The target is a DUF3000 domain-containing protein: MPVDSEGDAFGRLILLHDPDGDDAWHGTLRLVAYIQADIDAALATDPLLPEVAWSWLVDALESRSEPFTALGGTVTSTSSVRYGDIAGPPRAHQLELRASWTAVTTDIRPHVEGFCEVLAYAAGLPPAGITQLEMRPGGSADKR

The starting nanobody, numbered sequentially along its chain: EVQLVESGGGLVQAGGSLRLSCVASGIDSRLISMAWYRQPPGNERDWVATIFKDITAYADSVKGRFTVSRDNAKNTLYLQMNSLEPEDTATYYCWDFDNHIWGQGTLVTVSS

A model of the two together, with the target as the first chain:
């Protein structure tokens, strides 16, 4: 179930399980996060915006004291221009956070709460919003 | 709730200096991730300077002339503006990344 704040942010969190483990994961339970948010045009020109956004994720995960490992990902800032008869604003600016990390224990609730906090920061909402959670059984995973 | 209030704007001759202040009030703000933006008359809001933890970055047009800093004891972000030029005329806004909030702005007018 997606977070439906039109024109604000979209988030997706997937839990992957490989019972045999994965060397790249350093474990068996992998969380894969995707956040996309519309941003003000002025913010899109700030070269430290990706660092700030990444720090939201790191701080949210670390503040909950639930162990994790193998955190990695990217923050991408995109500017788009629309031409012709297409619905929506003529210029759009978006921030995209892609991340994955490994849960050390089977208690995934703090990871979900951390993800929700990051989504709230990206959307400009108070922490504790409702977000999409999607769980997939083990096997071949969409790894990053 | 967090509120940001800018002050220190005014009319100044080219070559002069001003120091802008942005006072944060409300829930304890750490001022970890803060920025200054400006909106020249009739134009879009432009990035000026950002402070993130101990890292600072500046727009090319203000490098060497402007300095961003903060005083956490006073919950205040500063922008020291030296060697002001008429092109610096704008309403200056303070931005808090963590609380996702703009201040009300303070007008700076630089006369030639």
């Amino acid at each position: 179930m997606p977070v439906d704040s039109e024109g604000d942010a979209f988030g997706r969190l997937i839990l992957l399980h490989d019972p045999d483990g994965d060397d790249a994961w350093h474990g068996t339970l992998r969380l894969v996060a995707y956040i996309q948010a519309d941003i003000d045009a002025a913010l899109a020109t700030d070269p430290l915006l990706p660092e700030v956004a990444w720090s939201w994720l790191v701080d949210a995960l670390e503040s909950r004291s639930e162990p994790f490992t193998a955190l990695g990902g990217t923050v991408t800032s995109t500017s788009s221009v629309r031409y012709g008869d297409i619905a929506g604003p003529p210029r759009a600016h978006q921030l995209e956070l892609r991340a994955s990390w490994t849960a050390v224990t089977t208690d995934i609730r703090p990871h979900v709460e951390g993800f929700c906090e990051v989504l709230a920061y990206a959307a400009g909402l108070p922490p504790a919003g409702i977000t999409q959670l999607e769980m997939r059984p083990g096997g071949s995973a969409d790894k990053r | 709730e967090v509120q940001l209030v800018e002050s220190g704007g005014g009319l100044v001759q080219a070559g002069g200096s001003l120091r802008l202040s942005c006072v944060a009030s409300g829930i304890d703000s750490r001022l970890i991730s803060m920025a200054w933006y400006r909106q020249p008359p009739g134009n879009e809001r432009d990035w000026v300077a950002t402070i993130f933890k101990d890292i600072t970055a500046y727009a090319d047009s203000v490098k060497g002339r402007f300095t961003v800093s903060r005083d956490n004891a006073k919950n205040t972000l500063y922008l020291q503006m030296n060697s002001l030029e008429p092109e610096d005329t704008a309403t200056y806004y303070c931005w808090d990344f963590d609380n996702h909030i703009w201040g009300q702005g303070t007008l700076v007018t630089v006369s030639s």

All structures and binding effects here are computed estimates that would need confirming by experiment.

## Design 1: p.Ser33Leu + p.Thr56Tyr

Incorporating these substitutions into the starting nanobody, our template, is predicted to reduce affinity sharply. In CDR1, Leu33 meets target Val52 just as serine does. In CDR2, Tyr56 loses threonine's faint touch on target Leu48. The binder shifts, and the added bulk finds no new partner.

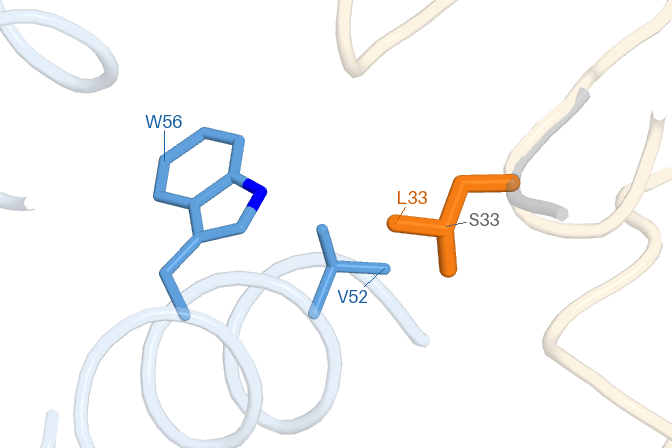
p.Ser33Leu near target Val52 and Trp56, with the old binder overlaid on the new pose (old side chain gray, new orange, target blue). Here and below, any dashes link polar atoms that lie close in one sampled model; the text follows the consensus of the predictions, so the two can differ.

## Design 2: p.Phe52Tyr + p.Asp98Ser

With this pair included, the binder is expected to fall far short of the template. There, CDR2's Phe52 rests against target Glu51, Val52 and Ser55, and CDR3's Asp98 hydrogen-bonds to target Trp56. The variant cannot be placed reliably, so its contacts offer no explanation.

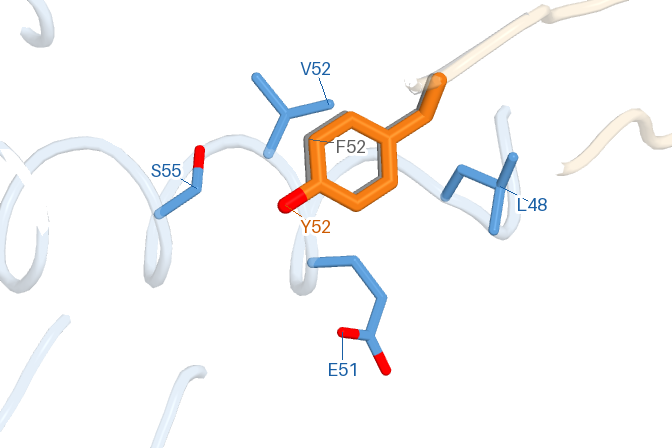
p.Phe52Tyr overlaid on the template's pose, beside target Glu51, Val52 and Ser55.

## Design 3: p.Ser33Met + p.Ala57Arg

This variant is predicted to bind much more loosely than the template. Met33 still touches target Val52, and CDR2's Arg57 still touches target Leu48. Long side chains may crowd these spots, and arginine's charge may suit a leucine neighbor poorly.

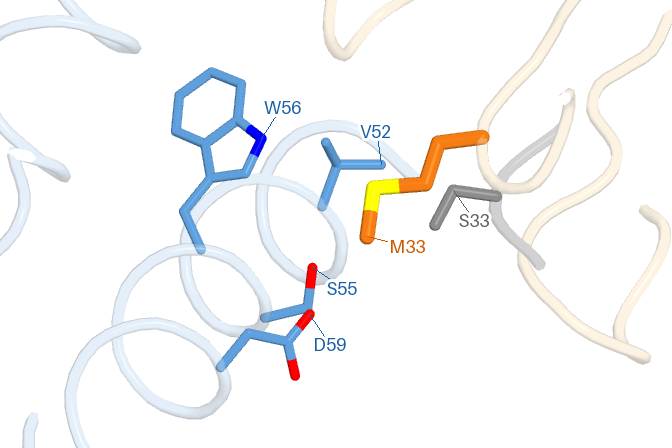
p.Ser33Met beside target Val52, Ser55 and Trp56.

## Design 4: p.Phe97Leu + p.His100Phe

Computed affinity declines with these CDR3 substitutions. Phe97 reaches target Leu43, Leu49 and Val52, whereas leucine keeps only Val52. In the shifted pose, Phe100 adds target Leu125 to histidine's Gly124 contact, and binder Ala57 picks up target Pro47. These gains apparently cannot replace the ring's hydrophobic coverage at 97.

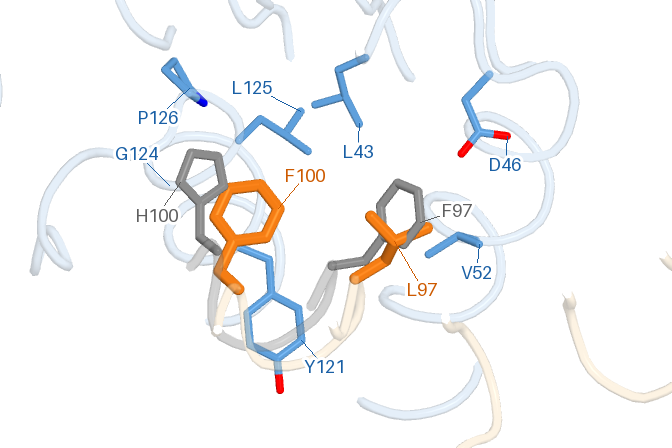
p.Phe97Leu + p.His100Phe among target Leu43, Val52, Gly124 and Leu125.

## Design 5: p.Ser33Ala + p.Asp98Tyr

Applied to the template, this pair favors binding in the prediction. The binder shifts, with Ala33 staying on target Val52. Tyr98 trades aspartate's hydrogen bond to target Trp56 for packing against Trp56 and Tyr121, and hydrogen-bonds to target Ser55 and Asp59. A ring with a polar tip plausibly suits this mixed surface, though alanine may contribute too. Both substitutions enter the template.

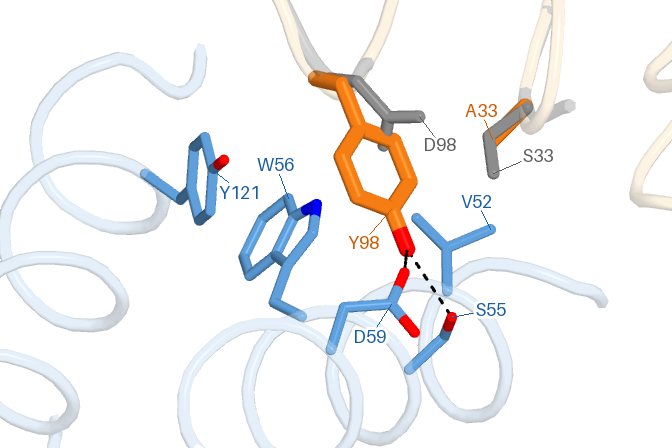
p.Ser33Ala + p.Asp98Tyr near target Val52, Trp56, Asp59 and Tyr121, with the old binder overlaid on the new pose.

## Design 6: p.Thr50Lys + p.Phe52Lys

Predicted affinity is severely compromised by these CDR2 lysines. The template's Thr50 hydrogen-bonds to target Asp46 and touches Leu48, while its Phe52 lies against a target helix. No dependable pose emerges for the variant. Despite nearby acidic residues, two long, charged side chains may be hard to accommodate.

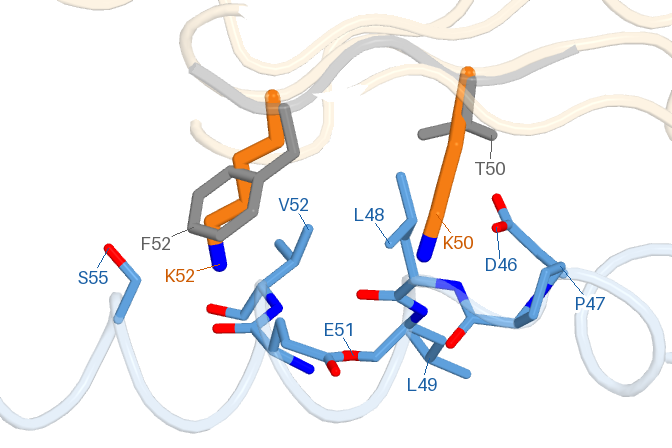
p.Thr50Lys + p.Phe52Lys overlaid on the template's pose, near target Asp46, Leu48 and Glu51.

## Design 7: p.Phe97Ile + p.His100Asp

Incorporating these substitutions is expected to cut affinity steeply. In the template, Phe97 now also reaches target Trp56, while His100 sits against target Tyr121 and Gly124 and hydrogen-bonds to the Tyr121 backbone. Losing a ring and adding a charge could disrupt both sites, but the variant's placement is too uncertain to tell.

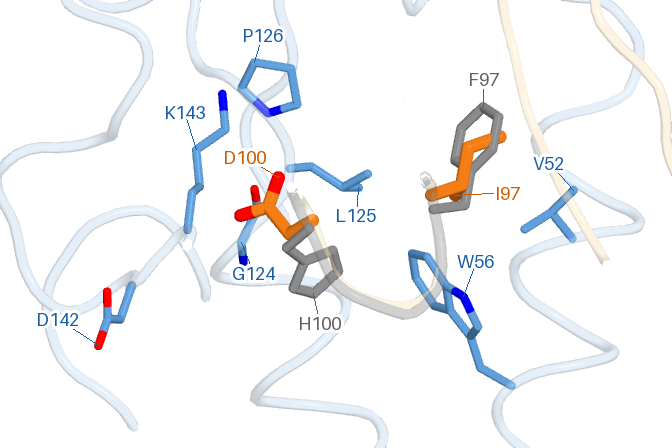
p.Phe97Ile + p.His100Asp overlaid on the template's pose, near target Val52, Trp56 and Gly124.

## Design 8: p.Tyr98Leu

With this substitution alone, the binder is predicted to underperform the template badly. Leu98 keeps target Tyr121 but loses the Trp56 packing and the hydrogen bonds to Ser55 and Asp59, which its hydrocarbon side chain cannot make. The binder moves, and its framework Arg45 loses a salt bridge to target Asp40. Hydrophobicity alone seems insufficient here.

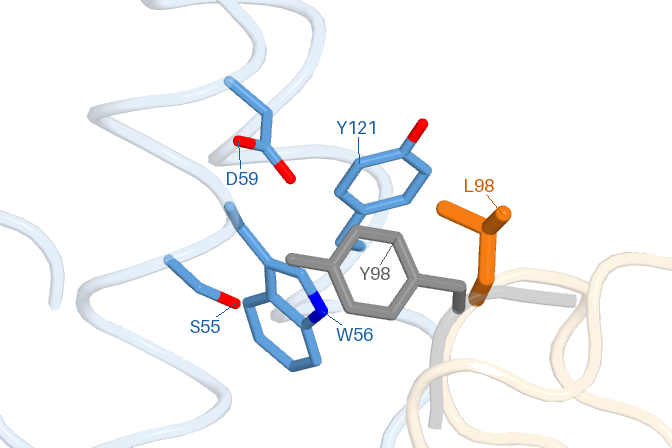
p.Tyr98Leu among target Ser55, Trp56, Asp59 and Tyr121.

## Design 9: p.Phe97Met + p.Tyr98Ser

The prediction puts this variant about level with the template. Ser98 has no lasting contact. Met97 keeps target Leu49 and Val52, drops Leu43, and forms a backbone hydrogen bond to target Trp56. As the binder resettles, its Trp95 gains target Leu125, and its His100 trades target Gly124 for Trp56. This rearrangement may offset the missing tyrosine. Neither substitution is kept.

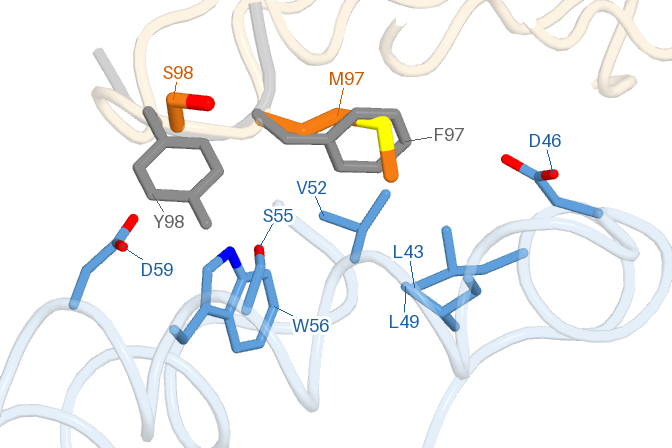
p.Phe97Met + p.Tyr98Ser near target Leu49, Val52, Trp56 and Asp59.

## Design 10: p.Ala33Thr + p.Phe97Tyr

Modelled affinity falls relative to the template. Thr33 stays on target Val52, while Tyr97 retains phenylalanine's contacts and adds a hydrogen bond to target Asp46. In the binder's framework, Trp102 gains target Leu43, but Arg45 loses its salt bridge. That loss, or threonine's branched bulk, may outweigh the gains.

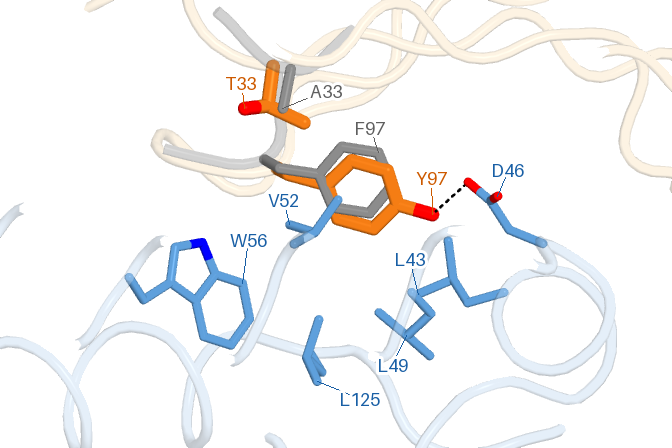
p.Ala33Thr + p.Phe97Tyr near target Leu43, Asp46 and Val52.

## Design 11: p.Phe52His + p.Phe97Tyr

Applied to the template, this pair is predicted to strengthen binding. His52 preserves the packing on target Glu51 and Val52 and now hydrogen-bonds to Ser55. Tyr97 bonds to target Asp46 and exchanges its Trp56 contact for Leu125. The pose adjusts: binder Trp102 gains target Leu43, and Tyr98 gives up its bond to target Ser55.

Both new rings seem to add polar contacts while preserving most packing. Tyr97 also appears in design 10, so its partner substitution matters. His52 and Tyr97 are carried forward.

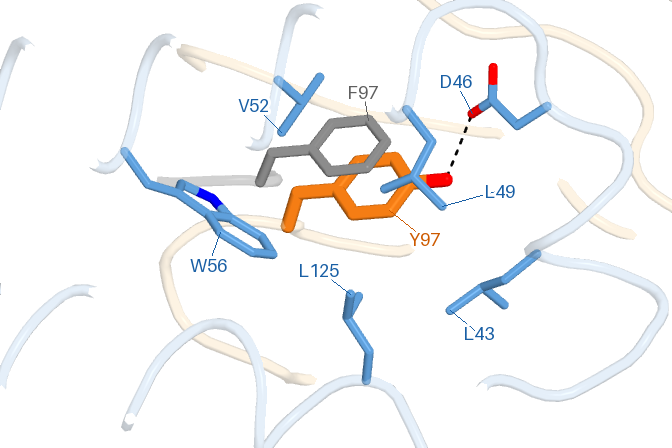
p.Phe97Tyr among target Leu43, Asp46, Leu49 and Leu125.

## Design 12: p.Thr56Val

Predicted affinity is essentially unaltered. Valine, like the similarly shaped threonine, only grazes target Leu48, suggesting that the hydroxyl contributes little. The template keeps Thr56.

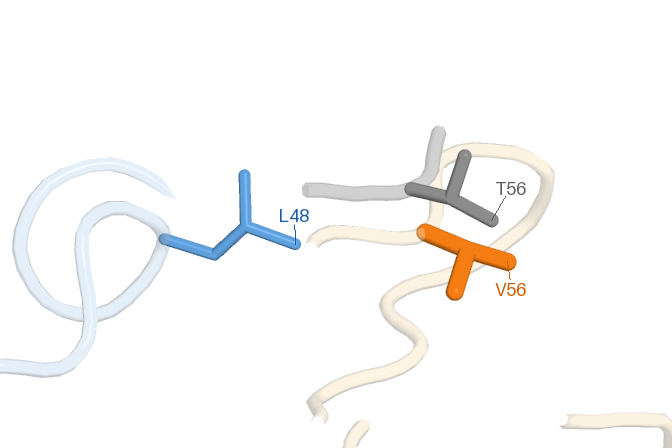
p.Thr56Val beside target Leu48.

## Design 13: p.Thr50Ser + p.Tyr97Lys

Incorporating this pair is expected to weaken binding greatly. Ser50 keeps the hydrogen bond to target Asp46 but no longer packs against it. Lys97 forms a salt bridge with that aspartate, yet loses target Leu43, Leu49 and Leu125. Binder Trp102 also leaves Leu43. A charge pair appears to be poor compensation for so much packing.

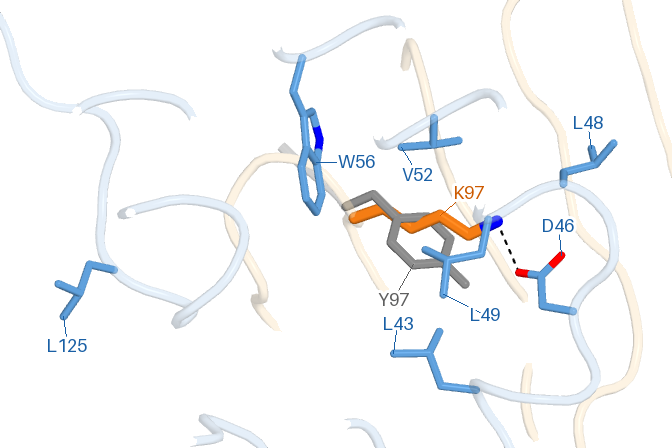
p.Tyr97Lys among target Leu43, Asp46, Leu49 and Val52.

## Design 14: p.Tyr97Ile + p.Tyr98Val

With both tyrosines replaced, the binder is predicted to trail far behind the template. It has no trustworthy pose to inspect. Short, branched side chains presumably cannot match the rings' reach, and they lack hydroxyls for target Asp46 and Asp59.

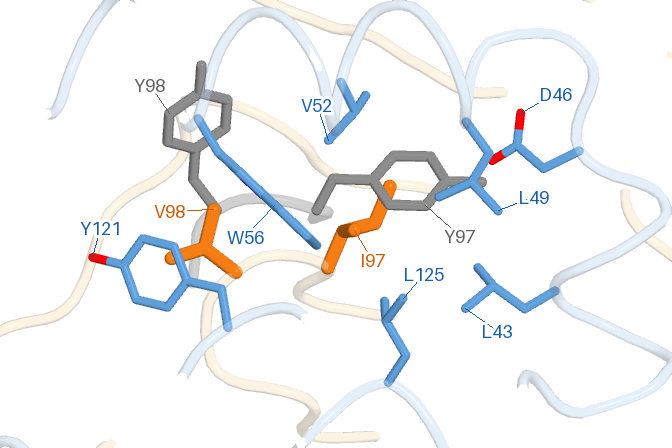
p.Tyr97Ile + p.Tyr98Val overlaid on the template's pose, near target Asp46, Trp56 and Tyr121.

## Design 15: p.Thr56Phe + p.Asn99Pro

This variant is computed to bind far more weakly than the template. Phe56 still only brushes target Leu48, and CDR3's Pro99 skims target Gly124 where asparagine has no stable contact. The binder shifts: Tyr98 loses target Trp56 and its bond to Asp59, and framework Trp47 loses its hydrogen bond to target Asp46. Proline's rigid backbone may distort CDR3, though its effect is not isolated.

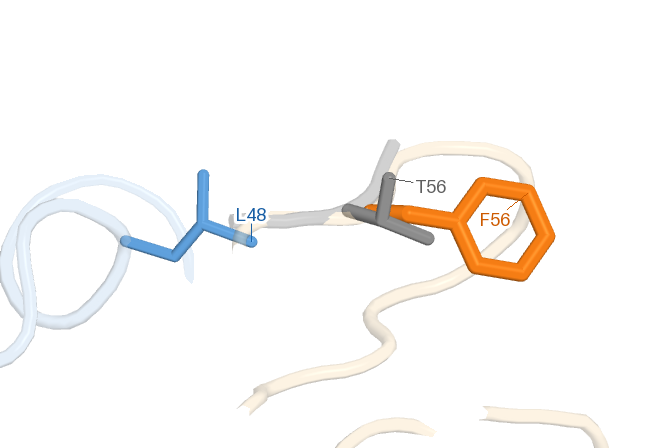
p.Thr56Phe beside target Leu48.

## Design 16: p.His100Leu

Modelled affinity improves over the template. Leu100 gives up histidine's hydrogen bond to the target backbone but stays against Tyr121 and Gly124, while binder Trp95 and Trp102 both gain target Pro126. Leucine may let these tryptophans settle against the target loop. It joins the template.

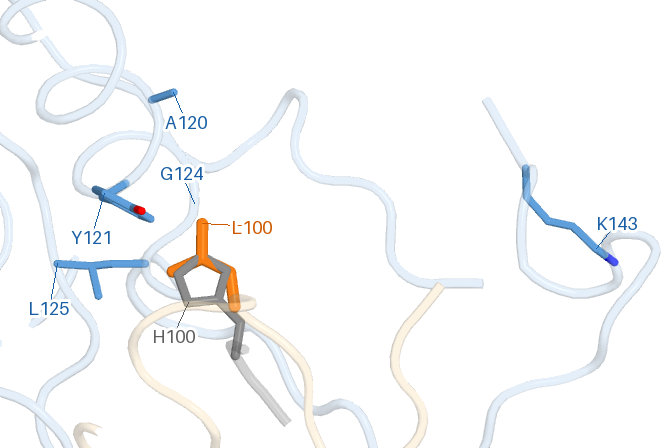
p.His100Leu near target Tyr121, Gly124 and Leu125.

## Design 17: p.Ile55Val

Applied to the template, this CDR2 substitution is predicted to be roughly neutral. Valine is one carbon smaller but still reaches target Leu48, which apparently suffices. The template retains Ile55.

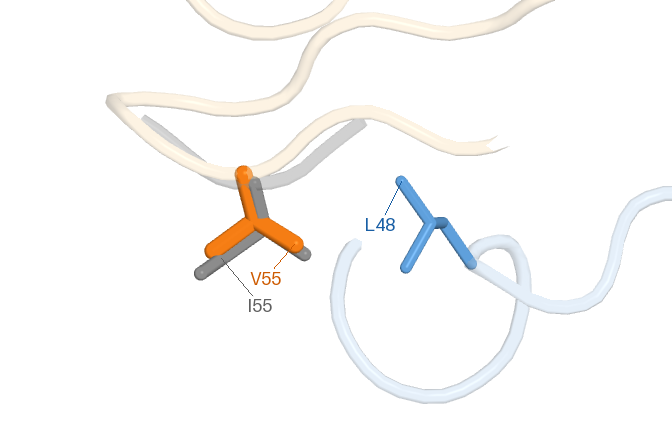
p.Ile55Val beside target Leu48.

## What this target wants

The best binder overall is design 16, predicted to bind far better than the start. It carries p.Ser33Ala + p.Phe52His + p.Phe97Tyr + p.Asp98Tyr + p.His100Leu.

Its sequence: EVQLVESGGGLVQAGGSLRLSCVASGIDSRLIAMAWYRQPPGNERDWVATIHKDITAYADSVKGRFTVSRDNAKNTLYLQMNSLEPEDTATYYCWDYYNLIWGQGTLVTVSS

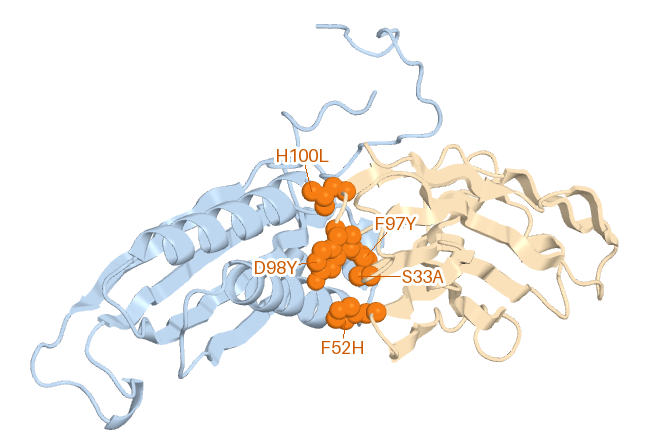
The final complex, with the target pale blue, the binder pale orange and the substituted side chains as orange spheres.

The predictions favor a CDR3 that combines broad packing with hydrogen bonds. Tyrosine at 97 covers target Leu43, Leu49, Val52 and Leu125 while bonding to Asp46. Tyrosine at 98 lies against target Trp56 and Tyr121 while bonding to Asp59. At 100, leucine is preferred to histidine against target Tyr121 and Gly124.

Around that core, they favor a small residue at 33, threonine at 50 for target Asp46, and histidine at 52, alongside Tyr97, for target Ser55. The binder's Tyr37, Arg45, Trp47, Trp95 and Trp102 supply further contacts, and its positions 55 and 56 tolerate valine.

They disfavor leucine at 98 and, on the evidence of paired substitutions only, bulk at 33 or 56, lysines at 50 and 52, arginine at 57, proline at 99, aspartate at 100, and leucine, isoleucine or lysine at 97. Removing the rings at 97 and 98 breaks even only with methionine and serine, where neighboring residues find new contacts.